Side-chain swaps in a minibinder against a bacterial PH domain

The target was a bacterial PH domain from Actinomycetota.

Target sequence: MQEDAELILKKVLIKSRRWRRGDVFIFSDRIVTTTQEESRTLKIAGLKRIARSKKVFTGLRLTIDGDDGRLEIRGLTSANAARAQSIISRIARATQE

Starting binder sequence: SERIEGGRLRLSMVRESMVHGLLVVYVLEIIAPPGMSRAEARRIYRRHAAEVERQVREVRAQQ

Backbone model:
């Protein structure tokens, strides 16, 4: 990538038809996910909802919904999930202004 | 909220904040493992719930 990502989530679980290990790249205008099966891009400008679900003894799930579809991510630390949610919210605000 | 489901204590909460057209949602859930006392499960829930409440307050204060 010629462009520097704002945040990279390495070795997380990303839902396609089933959960697959992959990476999430958060850029200033989009979120890109890469797994063995596929790569996806979600524009931040079209995001409607970001949800952080924590099941204390099971794990944490980050769910992102918008015009380009739904993205579900597991295998995150609490710190990385919070950082991702914060960064996406900041970028979404800047994009919609 | 507190419920018994399948003989196990379930504690949960949901909080929401709107950030410039983006709905930000926090969901917390604990299902007490077999053998954990209800008192211990409630104590763990309260600790995590306090963390969520702090995060929600911080987000709302930034708007």
């Amino acid at each position: 990538m010629q462009e520097d990502a704002e945040l990279i989530l390495k070795k997380v679980l990303i839902k396609s038809r089933r959960w697959r290990r992959g990476d999430v790249f958060i850029f200033s205008d989009r979120i890109v996910t890469t797994t063995q099966e596929e790569s996806r891009t979600l524009k931040i400008a079209g995001l409607k909802r970001i949800a952080r679900s924590k099941k204390v003894f099971t794990g944490l799930r980050l769910t992102i919904d918008g015009d380009d579809g739904r993205l579900e991510i597991r295998g995150l630390t609490s710190a990385n999930a919070a950082r991702a949610q914060s960064i996406i919210s900041r970028i979404a605000r800047a994009t919609q202004e | 909220s507190e419920r018994i489901e399948g003989g196990r204590l379930r504690l949960s909460m949901v909080r929401e904040s709107m950030v410039h057209g983006l709905l930000v949602v926090y969901v917390l859930e604990i299902i007490a493992p077999p053998g954990m006392s209800r008192a211990e499960a409630r104590r763990i829930y309260r600790r995590h719930a306090a963390e969520v409440e702090r995060q929600v307050r911080e987000v709302r204060a930034q708007q």

All structures and binding outcomes described here were predicted computationally, and none was measured.

The first variant made the swap Q55Y in the binder's helix, where the glutamine hydrogen-bonded to target R52. It ranked about level with the starting design, which remained the template. The tyrosine lay against target R52 and A82, so added surface contact may have offset the lost hydrogen bond.

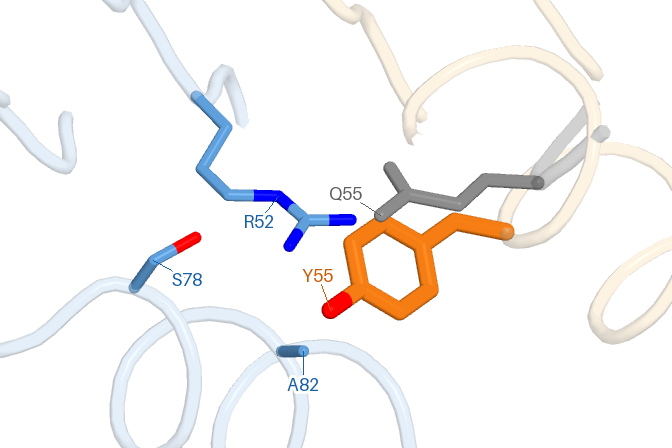
Q55Y beside target R52, S78 and A82, with the old side chain in gray, the new one in orange and target residues in blue. In every panel, a dashed line is a polar contact in that particular model; the text counts only contacts that most of the models share.

V25I/E29S altered the binder's third strand. V25 paired through its backbone with target I50 and R52 and touched R49 and A51, while E29 paired with target K54 and V56 and leaned on K55. Computed binding hardly moved, and the template stood. I25 kept the valine's contacts and added a backbone hydrogen bond to target Q85, whereas S29 gave up target K55. The strand pairing survived at both positions, which may explain the tolerance.

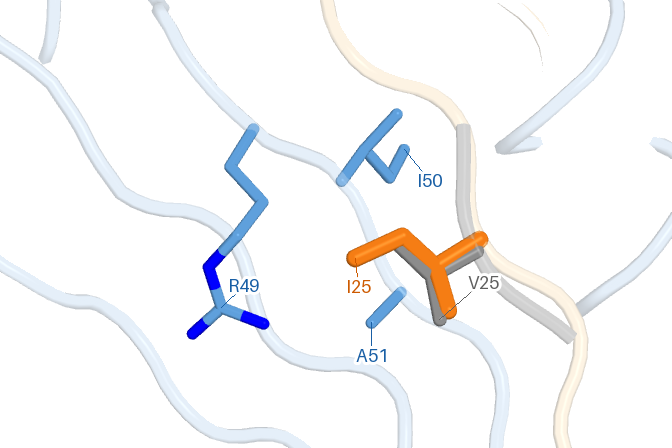
V25I with target R49, I50 and A51.

V27S replaced a valine that rested on target S53 while its backbone paired with target R52 and K54. This variant ranked higher and became the template. The serine retained the pairing and hydrogen-bonded to S53, and binder Y26 gained a hydrogen bond to target Q85. A small hydroxyl side chain probably suited the polar S53 better than valine's methyl groups did.

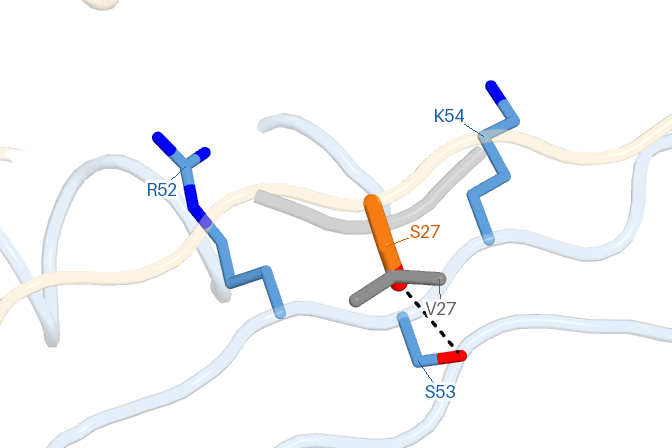
V27S with target R52, S53 and K54.

V25Y/I31E changed the valine lying against target R49 and A51, along with an isoleucine that only grazed target F57. Computed binding went down, and neither swap was kept. Y25 preserved the pairing and added a backbone hydrogen bond to target Q85 but lost R49, while E31 still grazed F57. Binder Y26 lost its bond to Q85, and binder Q62 gained one to the backbone of target S86. The ring may have fitted poorly where a branched side chain had sat, although the new charge at position 31 could also have been responsible.

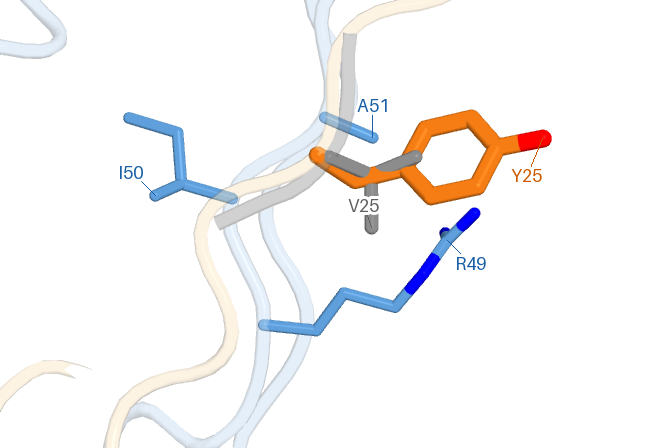
V25Y with target R49, I50 and A51.

I30F enlarged a strand residue that sat against target V56 and F57. The rank was essentially unchanged, as was the template. Phenylalanine reached the same hydrophobic loop residues, but binder M36 lost contact with target F57 and binder Q55 lost its bond to target R52. The extra bulk apparently brought no net benefit.

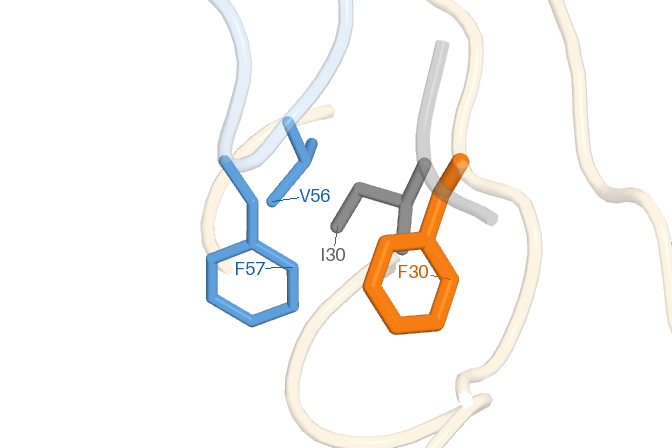
I30F with target V56 and F57.

S17V/I30L combined another swap of that isoleucine with one in the binder's second strand, where S17 had no lasting contact with the target. Computed binding went up, and both swaps were carried forward. L30 touched target V56 and F57 as before, and V17 made no regular contact, so the contacts did not explain the gain. Leucine may have fitted the loop better, or valine may have stabilized its own strand, but neither was tested alone.

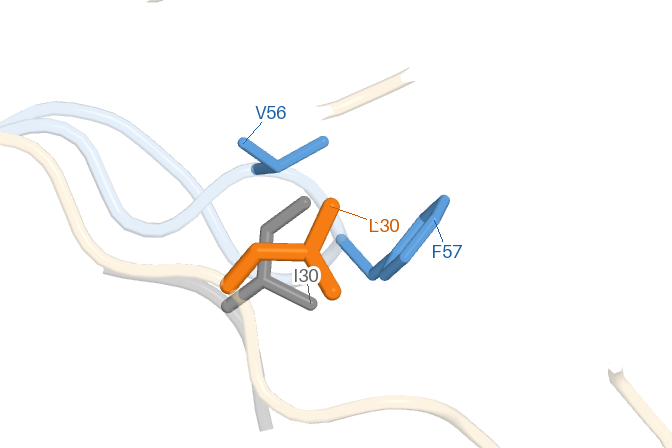
I30L with target V56 and F57.

V19H replaced a second-strand valine that just brushed target S89 and R93. It ranked alongside the new template and was set aside. Histidine made fuller contact with S89, which seemed to count for little at this edge of the interface.

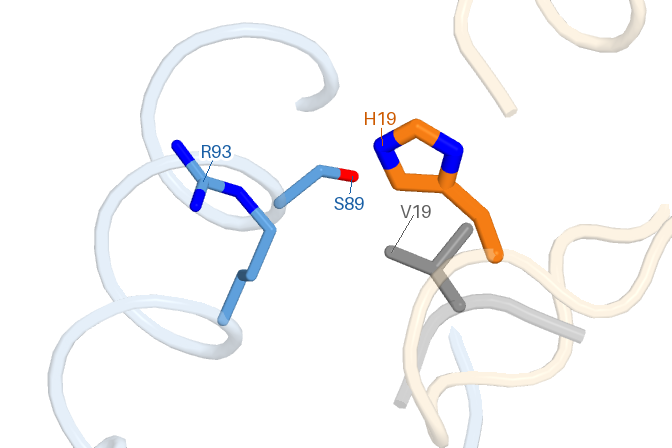
V19H with target S89 and R93.

L23Y changed a third-strand residue that paired with the backbone of target K48 and I50 and lay along R49. Computed binding held steady, so leucine stayed. Tyrosine reproduced those contacts, although binder H20 no longer touched target Q96. The position probably contributed mostly through its backbone.

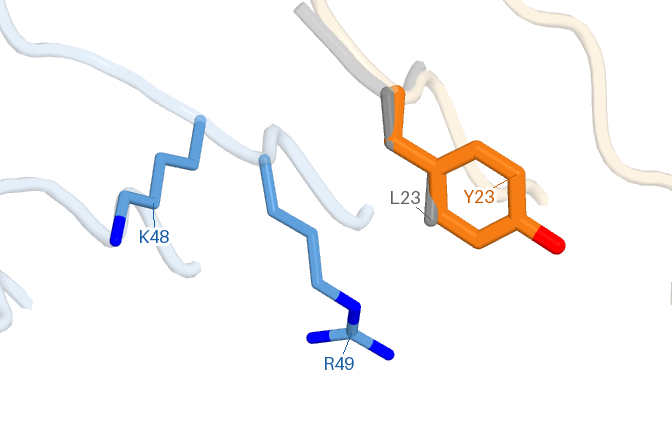
L23Y with target K48 and R49.

H48F exchanged a histidine in the binder's helix that touched target V56. The variant ranked much like the template and was not adopted. Phenylalanine also met V56, suggesting that either ring could cover this valine.

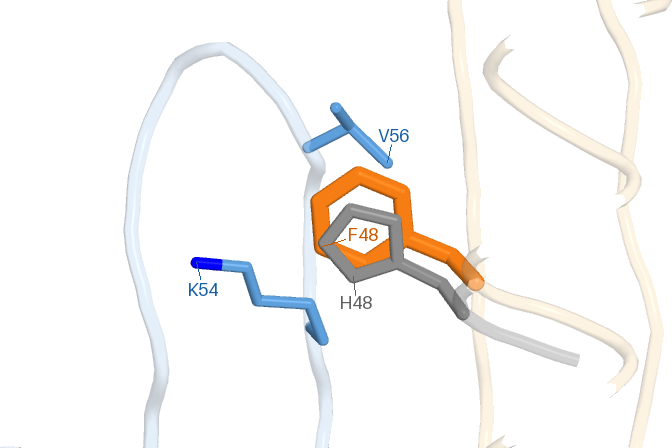
H48F with target K54 and V56.

L23P/H48F repeated that swap and put proline in place of the leucine paired with target K48 and I50. There was no appreciable shift in rank, and the template was retained. Proline, which has no amide hydrogen to donate, lost the bond to K48 but kept target I50 and R49, while F48 touched target K54 and V56. Elsewhere, binder Y26 moved its hydrogen bond from target Q85 to R52, and binder Q55 moved its own from target R52 to S78. Binder V19 settled against target S89, and H20 left target Q96. These adjustments may have compensated for the shortened pairing.

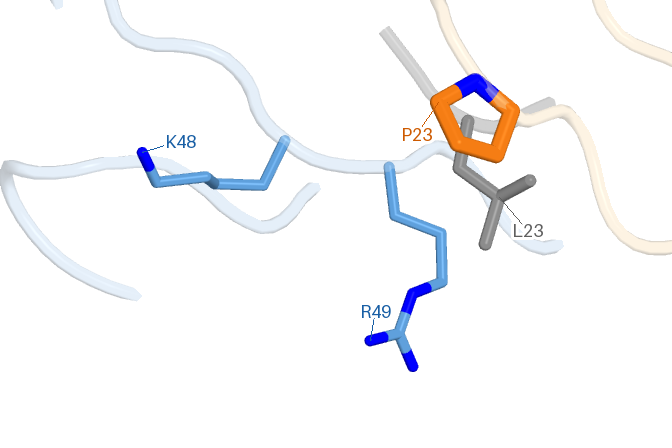
L23P with target K48 and R49.

P33M replaced a binder loop proline resting on target F57. Computed binding stayed about the same, and proline was kept. Methionine touched the same ring, so a longer, more flexible hydrophobic side chain seemed to offer nothing extra.

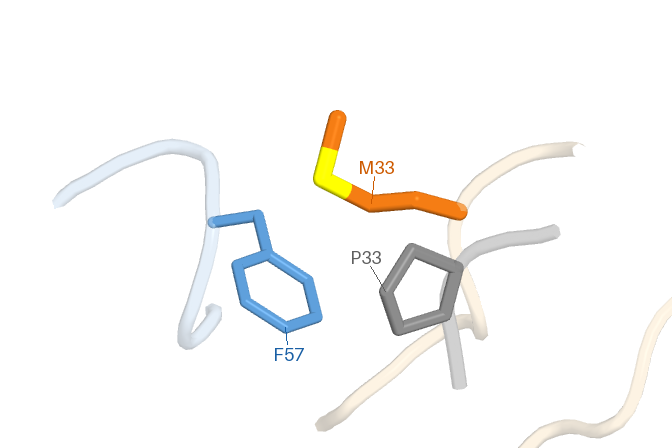
P33M with target F57.

V52F changed a valine in the binder's helix that made no consistent target contact. It ranked level with the template and went no further. Phenylalanine did not engage the target either, a likely reason for the result, though binder L22 gained contact with target S89 and binder H20 lost contact with target Q96.

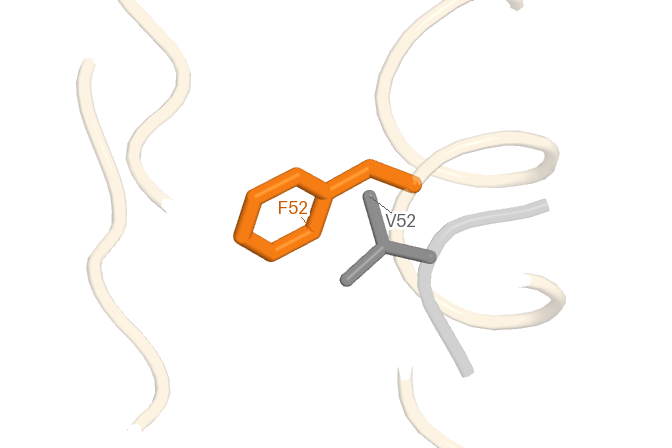
V52F, with no target residue near enough to be drawn.

Y26R/S27Q altered neighbors in the third strand. Y26 lay on target R52 and hydrogen-bonded to target Q85, while S27 paired with target R52 and K54 but showed no bond to S53 in this template. The rank barely changed, and neither swap was retained. R26 still touched R52 but lost Q85 and brought positive charges close together, whereas Q27 touched and hydrogen-bonded to S53. A favorable polar contact may have balanced the repulsion, though the effects were not separated.

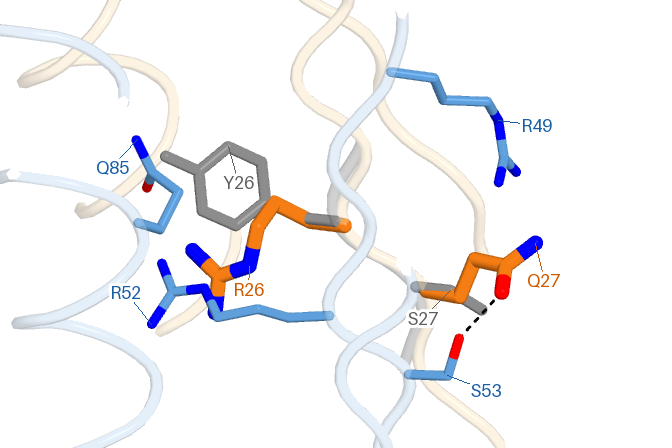
Y26R/S27Q with target R49, R52, S53 and Q85.

Y26L changed only the tyrosine that contacted target R52 and Q85. It ranked higher and took over as the template. Leucine stayed against R52 without the bond to Q85. Binder Q62 now bonded to target Q85 and touched S86, binder Q55 switched from target R52 to S78, and binder H20 stopped resting against target Q96. The smaller, uncharged side chain may have suited the aliphatic stem of R52 while letting the binder's helix settle against the target's helical face.

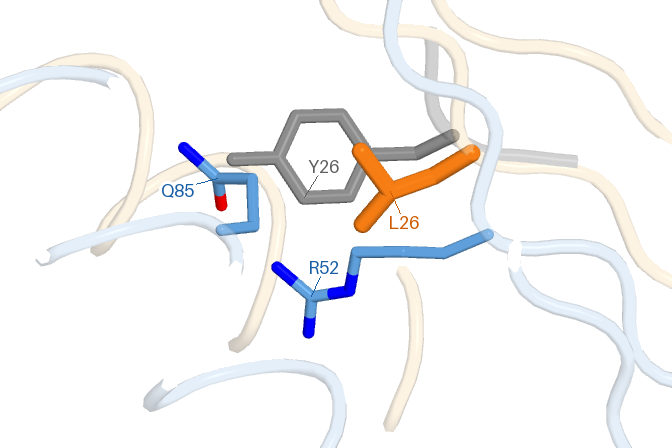
Y26L with target R52 and Q85.

I44L swapped a residue of the binder's helix that touched target F57. Computed binding was little affected, and isoleucine stayed. Leucine reached target V56 as well as F57, but this patch was perhaps already adequately covered.

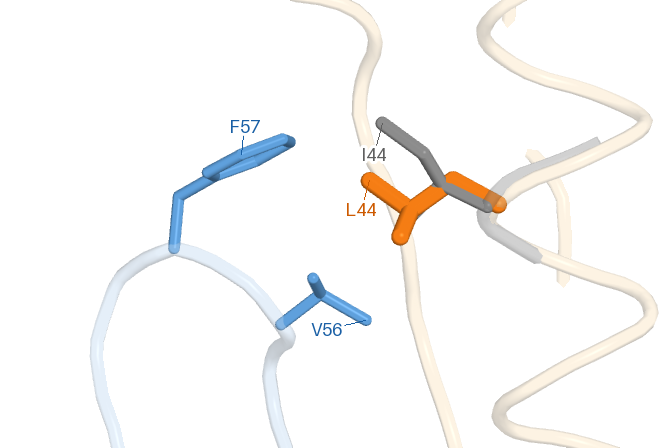
I44L with target V56 and F57.

H20N/L22I changed a loop histidine, which lay on target R93 and bonded through its backbone to Q96, and a strand leucine nestled among target L47, K48, R49, I50 and S89. The variant ranked about even with the template and did not replace it. N20 kept the histidine's contacts, touched target A92 and hydrogen-bonded to the backbone of S89. I22 traded S89 for A92, and binder V19 came against S89. The contacts seemed to have been redistributed without a better overall fit.

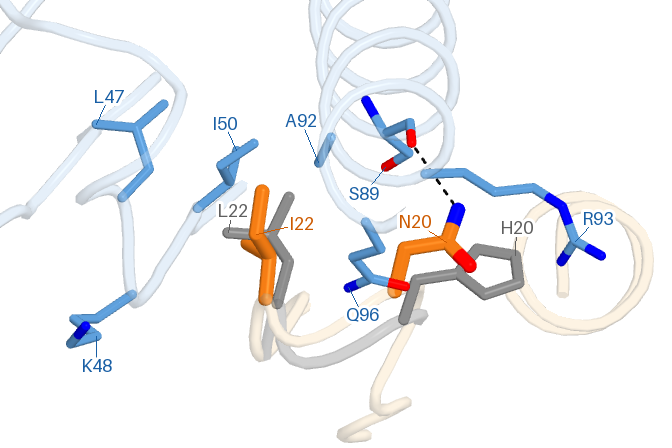
H20N/L22I with target L47, K48, I50, S89, A92, R93 and Q96.

The best design overall carried S17V/Y26L/V27S/I30L. It ranked far higher than the start, and its interface was predicted with confidence.

Final binder sequence: SERIEGGRLRLSMVREVMVHGLLVVLSLELIAPPGMSRAEARRIYRRHAAEVERQVREVRAQQ

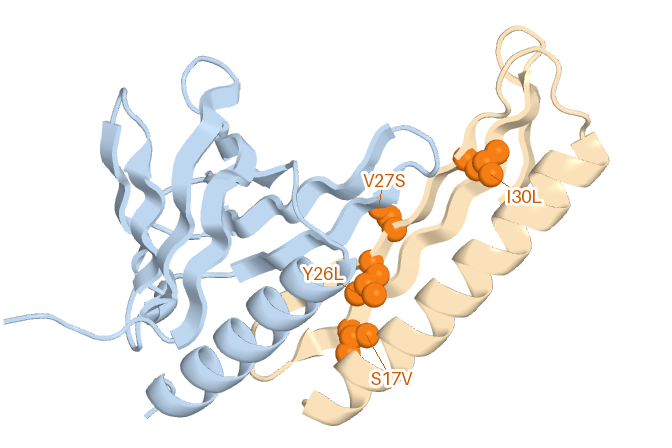
The whole final complex, with the target in pale blue, the binder in pale orange and side chains that differ from the start as orange spheres.

Taken together, the predictions favored a binder that laid a strand along target K48 to V56, pairing through the backbone at binder positions 23, 25, 27 and 29. Along that strand they favored an aliphatic residue at 22 against target L47 to I50, a branched one at 25 against target R49 and A51, leucine at 26 on target R52, and a small hydrogen-bonding residue at 27 beside target S53. The last two preferences were the best supported, since each came from a single swap.

Target V56 and F57 were covered by largely hydrophobic side chains at binder positions 30, 33, 36, 44 and 48, with leucine at 30 favored in combination with valine at 17. Toward the target's helical face, binder Q55 hydrogen-bonded to S78, Q62 bonded to Q85 and S89, and H20 lay on R93. The predictions gave no reward for extra bulk at binder positions 23, 30, 33, 48, 52 or 55, and they argued against combining tyrosine at 25 with glutamate at 31.